# Designing an antibody Fv against an HTH LytTR-type domain

The target was an HTH LytTR-type domain-containing protein from Spirosomataceae.

Target sequence: MKRIDYPDESEIIYLKGVVNYTEFHLKNGRKQVSSSTLRKHHENHSHFLRVSKSHVLNPKYIKRIDSSGSCIVVELKTGNKVQVSRRRQEVLNSYLT

Starting heavy (HC) and light (LC) chains, each numbered sequentially: VH: EVQLVESGGGLVQPGKSLKLSCEASGFNSSDHAGHWVRQAPGRGLESVAYINPTGSETKYADAVKGRFTVSRDNAKNLLFLQMNILKSEDTAMYYCARRKKNNFYWGQGTMVTVSS VL: DIQMTQSPSSLPASLGDRVTINCQASQDIQKFLNWYQQKPGKAPKLLIYYASRLVDGVPSRFSGSGSGRDSSFTISSLESEDIGSYYCQQNNILLSTFGPGTKLEIK

Predicted starting complex, target first:
Amino acid sequence: MKRIDYPDESEIIYLKGVVNYTEFHLKNGRKQVSSSTLRKHHENHSHFLRVSKSHVLNPKYIKRIDSSGSCIVVELKTGNKVQVSRRRQEVLNSYLT
Amino acid sequence: EVQLVESGGGLVQPGKSLKLSCEASGFNSSDHAGHWVRQAPGRGLESVAYINPTGSETKYADAVKGRFTVSRDNAKNLLFLQMNILKSEDTAMYYCARRKKNNFYWGQGTMVTVSS
Amino acid sequence: DIQMTQSPSSLPASLGDRVTINCQASQDIQKFLNWYQQKPGKAPKLLIYYASRLVDGVPSRFSGSGSGRDSSFTISSLESEDIGSYYCQQNNILLSTFGPGTKLEIK
């Protein structure tokens, strides 16, 4: 029986939901795909921050938050930028403040 | 458990420097932002400085930009405020403050008096 | 930077009164608005976060409401232990900023 070998939490920059699949975006720049949903993987990494329908962030890789405009944008240490959905702004606010 | 203790206040002459420290217990330091808030005698609360949980982003009040620097040592659970070129207007009680979940915890403060 | 105002600046009231303090932000802060109580010689104590949510252990006579630029804080029936200063704080845009405070006095 083959076991799916998921990456260590420390290597995960963020999780991205694509329809019913989850992409692990890793520290080394590679992606790993899982057939499980974003919600299921977030349950396994419950201290990660779900900031939109499609994005769950590892808080250790958050570089900066730009809240100066009409919406909040998170910049990751990799340079990626993620817009925070209105429903998820409280999650990010509780981390930042 | 959650406890914040500021230190490093005192009486200093204008133009001199002080470094404040805040030691936290009952927090995982890397999980929480750090805040310095001051209150001049008989006055209201004024945010002075902010540092994000990793230390990669800082913000300052206009009155202190270029003179004050906030920093943190997450391994030691310490938050610092380096205050340079102190002015009489900087005389205040200085608090460190940190959020944990749905509350905001404050130290008892350390008094900084800037007078010739 | 977001400027915060509060009214009134001083509020004499009698025990049992309903007390309301208003807070205005210079721009939209959604519901990221906190209310603090500060007793003389003490550090501030958070009472209300996210405009209307009570911190655990805060008596139910305290309440908050509002969104956008306008928020209010209410004590439904003033008690003697409620003497002190009250501050709103916007927590939407860093650096967070405080209102100038309202001094609540029992006459």

All structures and binding effects described here were computed, not measured.

## Around the target's C-terminal helix

The first mutant changed HC arginine 99 to phenylalanine, which I read as a predicted loss for binding. HC Arg99, in CDR-H3, had hydrogen-bonded to the target's Asn93 and Thr97 and rested against its Ser94 and Thr97. The mutant could not be placed reliably on the target, perhaps because a rigid, nonpolar ring suited this polar patch poorly.

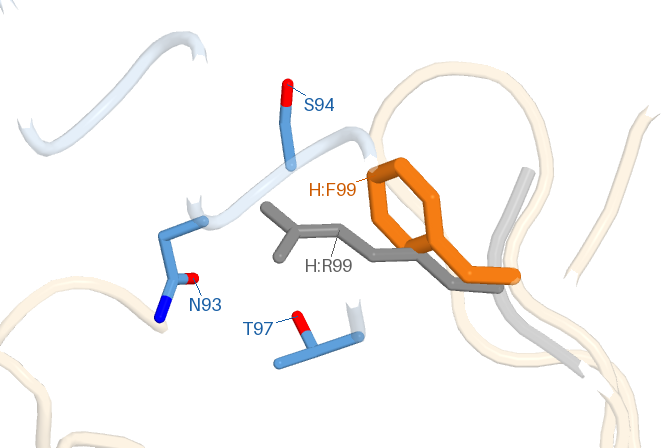
HC arginine 99 to phenylalanine, overlaid on the earlier pose near target Asn93, Ser94 and Thr97, with the old side chain gray, the new one orange and the target blue. Dashes in these pictures mark polar contacts in a single prediction; the text follows the consensus of the predictions, so the two can differ.

When LC asparagine 92 was swapped to serine, predicted binding went down. LC Asn92, in CDR-L3, had only grazed the target's Ser67 and Asn93, yet the mutant had no dependable binding position. Such faint contacts did not explain the loss.

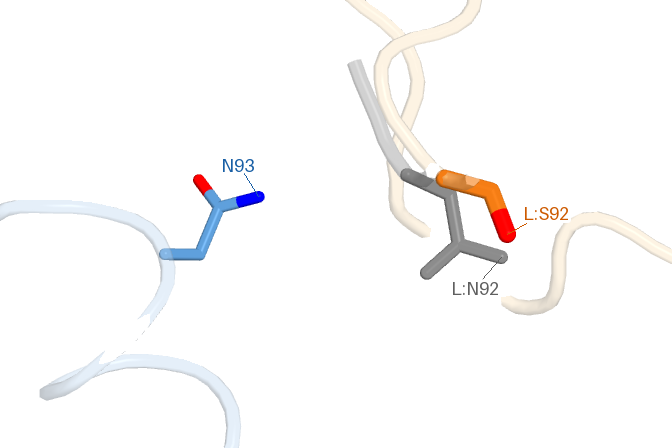
LC asparagine 92 to serine, overlaid on the earlier pose near target Asn93.

With LC glutamine 30 changed to glycine, the modelled binder engaged the target less well than the best design so far, still the starting one. LC Gln30, in CDR-L1, had hydrogen-bonded to the target's Gln89. Glycine has no side chain to make that bond and can loosen a loop. Either could explain why the mutant's placement was uncertain.

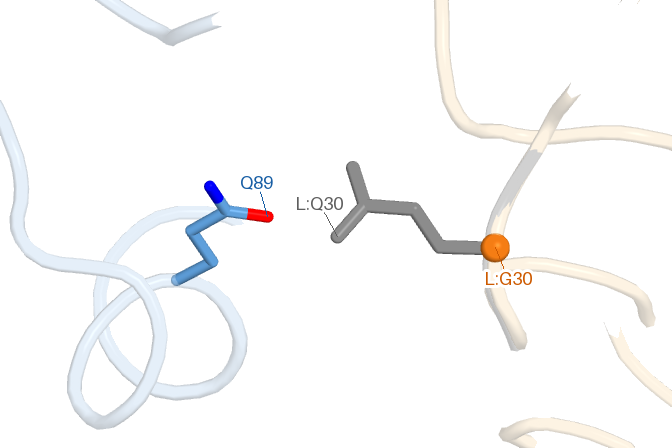
LC glutamine 30 to glycine, overlaid on the earlier pose near target Gln89.

## The target's strand and its helix face

The calculations indicated that HC glutamic acid 57 to glutamine favored complex formation, and this mutant became the best design so far. HC Glu57, in CDR-H2, had hardly reached the target's Lys63 and Arg64, despite their opposite charge. HC Gln57 lay against target Arg64 and hydrogen-bonded to the backbone of target Ile65. An amide can donate a hydrogen bond where a carboxylate cannot, which may have suited this strand. HC Thr54 and HC Ser56 also settled against target Lys60 and Lys63, respectively, while HC Arg99 lost its bond to target Asn93.

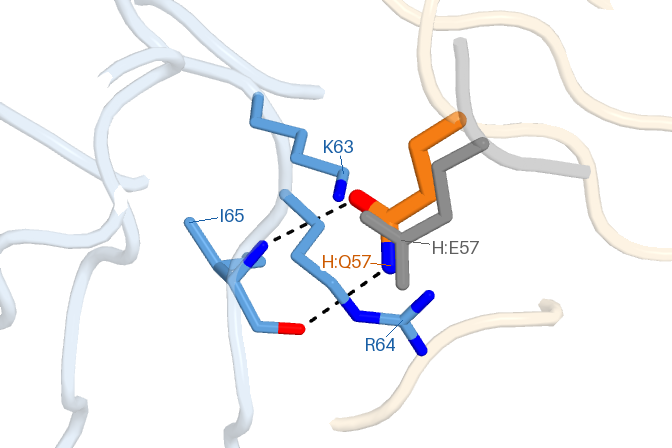
HC glutamic acid 57 to glutamine, with target Lys63, Arg64 and Ile65.

LC arginine 53 to methionine was predicted to come out far behind the best design so far. LC Arg53, in CDR-L2, had formed a salt bridge with Glu90 on the target's helix. Methionine is long and flexible but uncharged, and no trustworthy complex emerged, suggesting that the charge pair had helped anchor the binder.

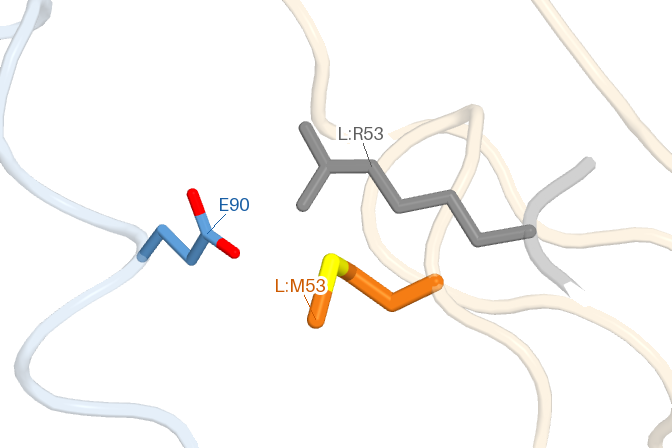
LC arginine 53 to methionine, overlaid on the earlier pose near target Glu90.

## CDR-L3 and the target loop around Gly69

In the LC asparagine 92 to arginine mutant, predicted recognition improved, and the swap was carried forward. By then, LC Asn92 was bonding to target Ser67 through its own backbone. Arginine kept that bond, added hydrogen bonds to the backbone of target Ser67, Gly69 and Ser70, and leaned on target Ile72. Its long side chain ends in hydrogen-bond donors, a plausible match for a loop's exposed carbonyls. Elsewhere, HC Arg99 lost its bond to target Thr97 but came against target Asn93, and the LC Asn91 backbone lost its bond to that same asparagine.

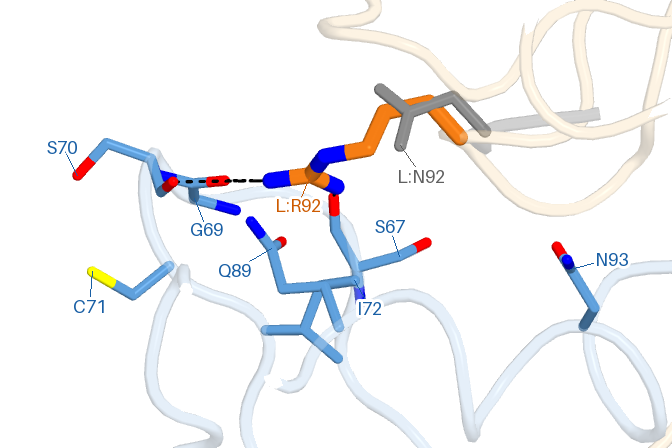
LC asparagine 92 to arginine, with target Ser67, Gly69, Ser70 and Ile72 among the residues drawn.

As I see it, LC arginine 92 to glutamine was a large predicted loss. The binder moved, and the arginine's loop contacts gave way to a bond between the backbones of LC Gln92 and target Lys81. HC Pro53, HC Arg99 and LC Gln30 lost contacts with target Tyr95, Asn93 and Gln89, respectively. A shorter, neutral donor apparently could not hold the loop.

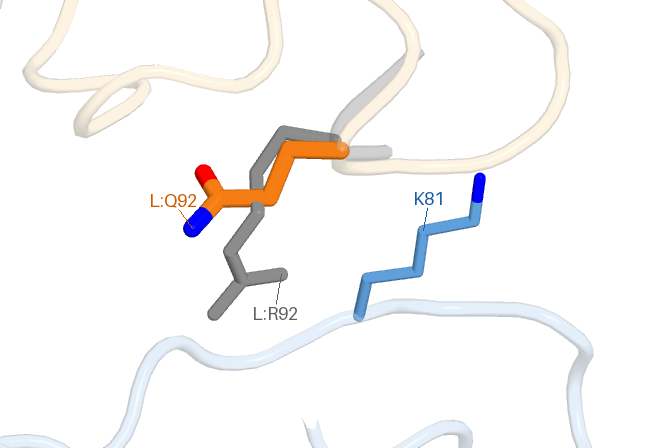
LC arginine 92 to glutamine, with the old binder overlaid on the new pose near target Lys81.

Changing LC arginine 92 to tyrosine sent predicted binding sharply down. The binder again shifted, and LC Tyr92 retained only the bond from its own backbone to target Ser67, which needs no particular side chain. Bulk alone seemed no substitute for arginine's flexible, charged tip.

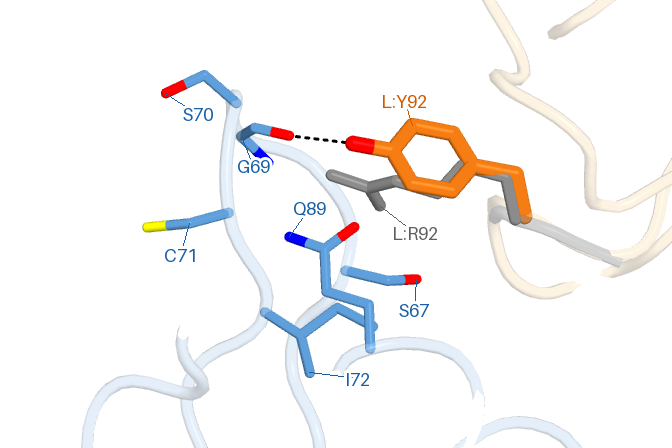
LC arginine 92 to tyrosine, beside target Ser67, Gly69, Ser70 and Ile72.

With LC arginine 92 changed to leucine, modelled engagement was far worse than for the best design so far, and the complex was left unresolved. Leucine might have suited target Ile72, but its side chain cannot hydrogen-bond to the loop. Together, the swaps here suggested a need for both reach and donors, possibly aided by positive charge. LC Arg92 stayed.

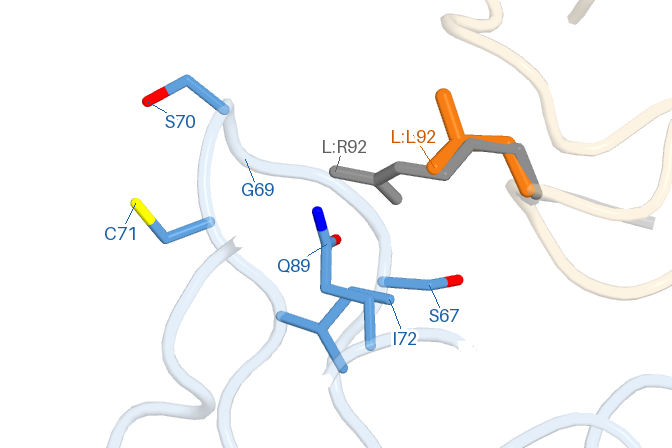
LC arginine 92 to leucine, overlaid on the earlier pose near target Ser67, Gly69, Ser70 and Ile72.

## The target's last residues

The next mutant paired HC histidine 35 to glutamic acid with LC isoleucine 93 to serine, and the calculations indicated that this disfavored complex formation. HC Glu35, in CDR-H1, kept histidine's contact with target Thr97 and added a hydrogen bond to it. LC Ile93 had sat against target Ser67, whereas the smaller serine only brushed target Ser67 and Leu96. HC Ser56 and HC Arg99 also lost contact with target Lys63 and Thr97, respectively. Looser packing may have outweighed the new bond, but neither swap could be blamed individually.

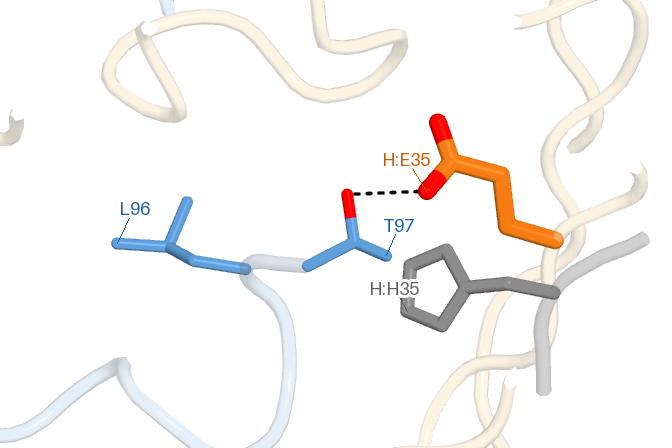
HC histidine 35 to glutamic acid, with target Leu96 and Thr97.

HC alanine 33 to tyrosine was expected to fall behind the best design so far. Both residues touched target Tyr95, but the backbone bond between HC Ala33 and target Ser94 disappeared. The large ring may have kept the backbones apart. LC Asn91 and LC Ser96 gained bonds to the backbone of target Leu96 and Thr97, respectively, though LC Asn91 no longer rested on that threonine.

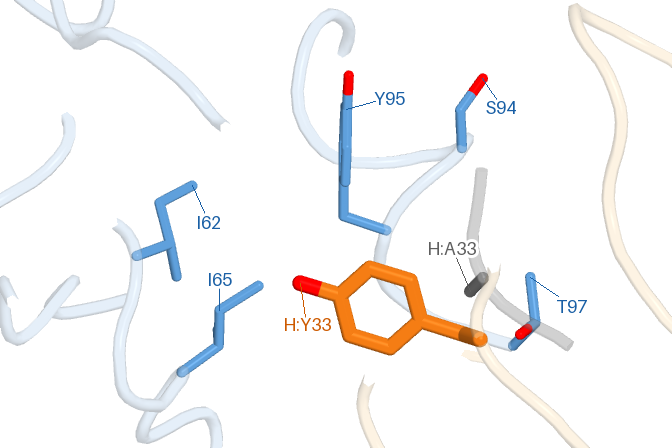
HC alanine 33 to tyrosine, with target Ser94 and Tyr95 among the residues drawn.

## The heavy chain near target Lys60 to Ile65

In the HC asparagine 52 to leucine mutant, computed recognition improved, making it the best design so far. HC Asn52, in CDR-H2, had bonded to the backbone of target Lys63. Leucine instead nestled against target Ile62, and covering that nonpolar side chain probably repaid the lost bond. HC Thr54 gained a bond to the backbone of target Ile62, and the LC Asn91 backbone regained its bond to target Asn93, which HC Arg99 stopped touching.

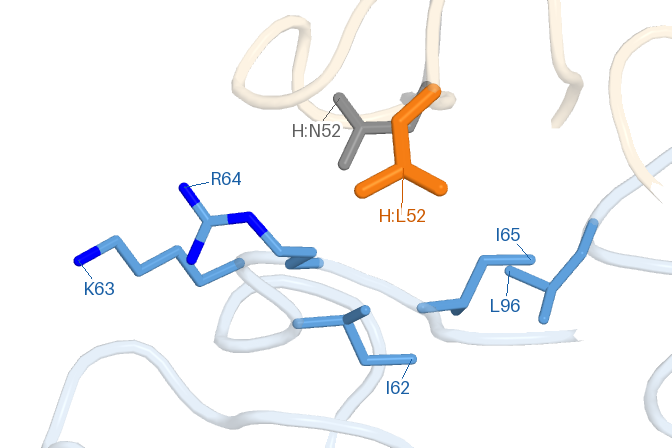
HC asparagine 52 to leucine, with target Ile62, Lys63, Arg64, Ile65 and Leu96.

I read HC serine 30 to aspartic acid, made together with HC phenylalanine 104 to alanine, as a predicted gain, and both were kept. HC Ser30 had made no lasting contact, whereas aspartate formed a salt bridge with target Lys60. HC Phe104 had skimmed target Thr97, and alanine had no regular partner. The salt bridge was the tempting explanation, but neither swap was tested alone.

Neighbors adjusted too. HC Tyr50 moved its hydrogen bond from the backbone of target Leu96 to that of Tyr95, while HC Ala33 and HC Leu52 gained contact with target Tyr95 and Lys63, respectively. HC Ser56 lost a bond to the backbone of target Ile62, and LC Phe32 drew away from target Glu90.

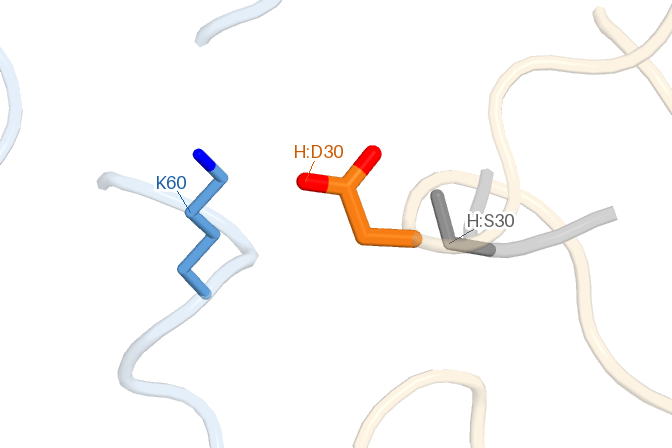
HC serine 30 to aspartic acid, with target Lys60.

## The heavy chain between the target's strand and tail

When HC tyrosine 50 became valine, predicted binding stayed about where it was, and the swap was not kept. Besides bonding to the backbone of target Tyr95, the tyrosine had covered target Leu96 and Thr97. Valine scarcely reached target Thr97. HC Ala33, HC His35 and HC Leu52 also lost contacts, but new ones may have compensated: HC Leu52 met target Tyr95, HC Arg99 bonded to the backbone of target Asn93, and LC Phe32 touched target Leu92.

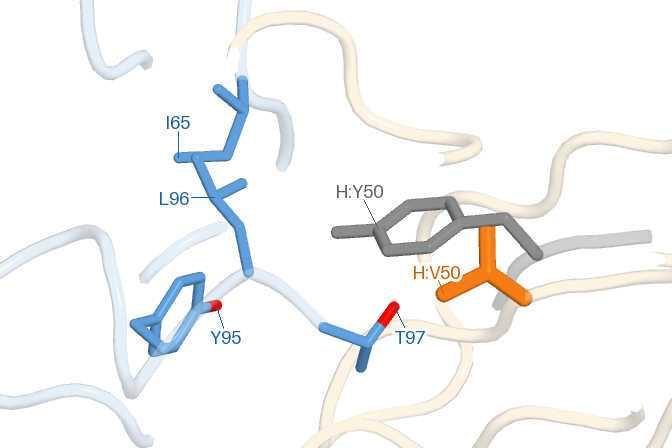
HC tyrosine 50 to valine, with target Ile65, Tyr95, Leu96 and Thr97.

With HC serine 56 changed to glycine, the modelled binder engaged the target about as well as the best design so far, which was retained. Serine had lain against target Lys63 and bonded to its backbone, while glycine only grazed it. That bond apparently added little, perhaps because water could replace it.

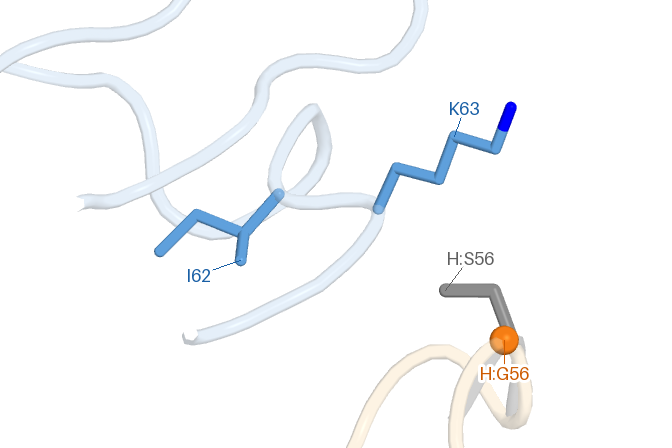
HC serine 56 to glycine, with target Ile62 and Lys63.

The calculations indicated that HC glycine 34 to serine with HC lysine 100 to tyrosine was roughly neutral, and neither was adopted. HC residue 34 brushed target Thr97 before and after, and HC residue 100 had no persistent contact in either form. Nearby changes may have cancelled out. HC His35 and LC Ser96 lost bonds to the backbone of target Thr97, while LC Asn91 gained contact with that residue and HC Arg99 bonded to the backbone of target Asn93.

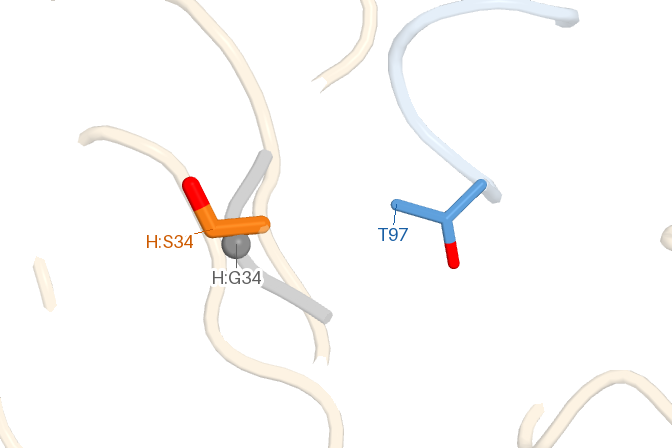
HC glycine 34 to serine, with target Thr97.

## The whole interface

The best design overall carried HC Asp30, HC Leu52, HC Gln57, HC Ala104 and LC Arg92. It was predicted to bind far better than the start, with a confidently modelled interface.

Final sequence: VH: EVQLVESGGGLVQPGKSLKLSCEASGFNSDDHAGHWVRQAPGRGLESVAYILPTGSQTKYADAVKGRFTVSRDNAKNLLFLQMNILKSEDTAMYYCARRKKNNAYWGQGTMVTVSS VL: DIQMTQSPSSLPASLGDRVTINCQASQDIQKFLNWYQQKPGKAPKLLIYYASRLVDGVPSRFSGSGSGRDSSFTISSLESEDIGSYYCQQNRILLSTFGPGTKLEIK

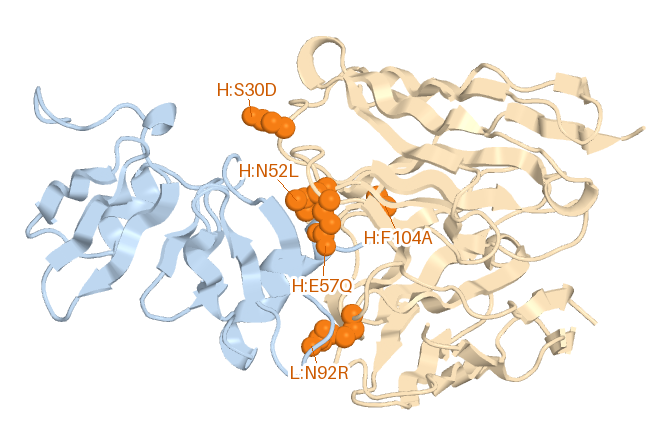
The final complex, with the target pale blue, the binder pale orange and side chains that differ from the start as orange spheres.

The predictions favored arginine at LC 92 to reach the backbone of target Ser67, Gly69 and Ser70, and arginine at LC 53 to pair with target Glu90. Along target Ile62 to Ile65, they favored nonpolar leucine at HC 52 and a neutral amide at HC 57. An acid at HC 30 complemented target Lys60, though its benefit was seen only alongside HC Ala104. Around the target's helix and tail, they favored keeping LC Gln30 for Gln89, HC Arg99 for Ser94 and Thr97, and a small residue at HC 33 beside Tyr95. LC Phe32, Asn91 and Ser96 also lined this region but were never varied, while HC 50 and HC 56 tolerated smaller residues.

The predictions argued against uncharged replacements for LC Arg53 or LC Arg92, aromatic rings at HC 33 or HC 99, glycine at LC 30, and combining HC Glu35 with LC Ser93.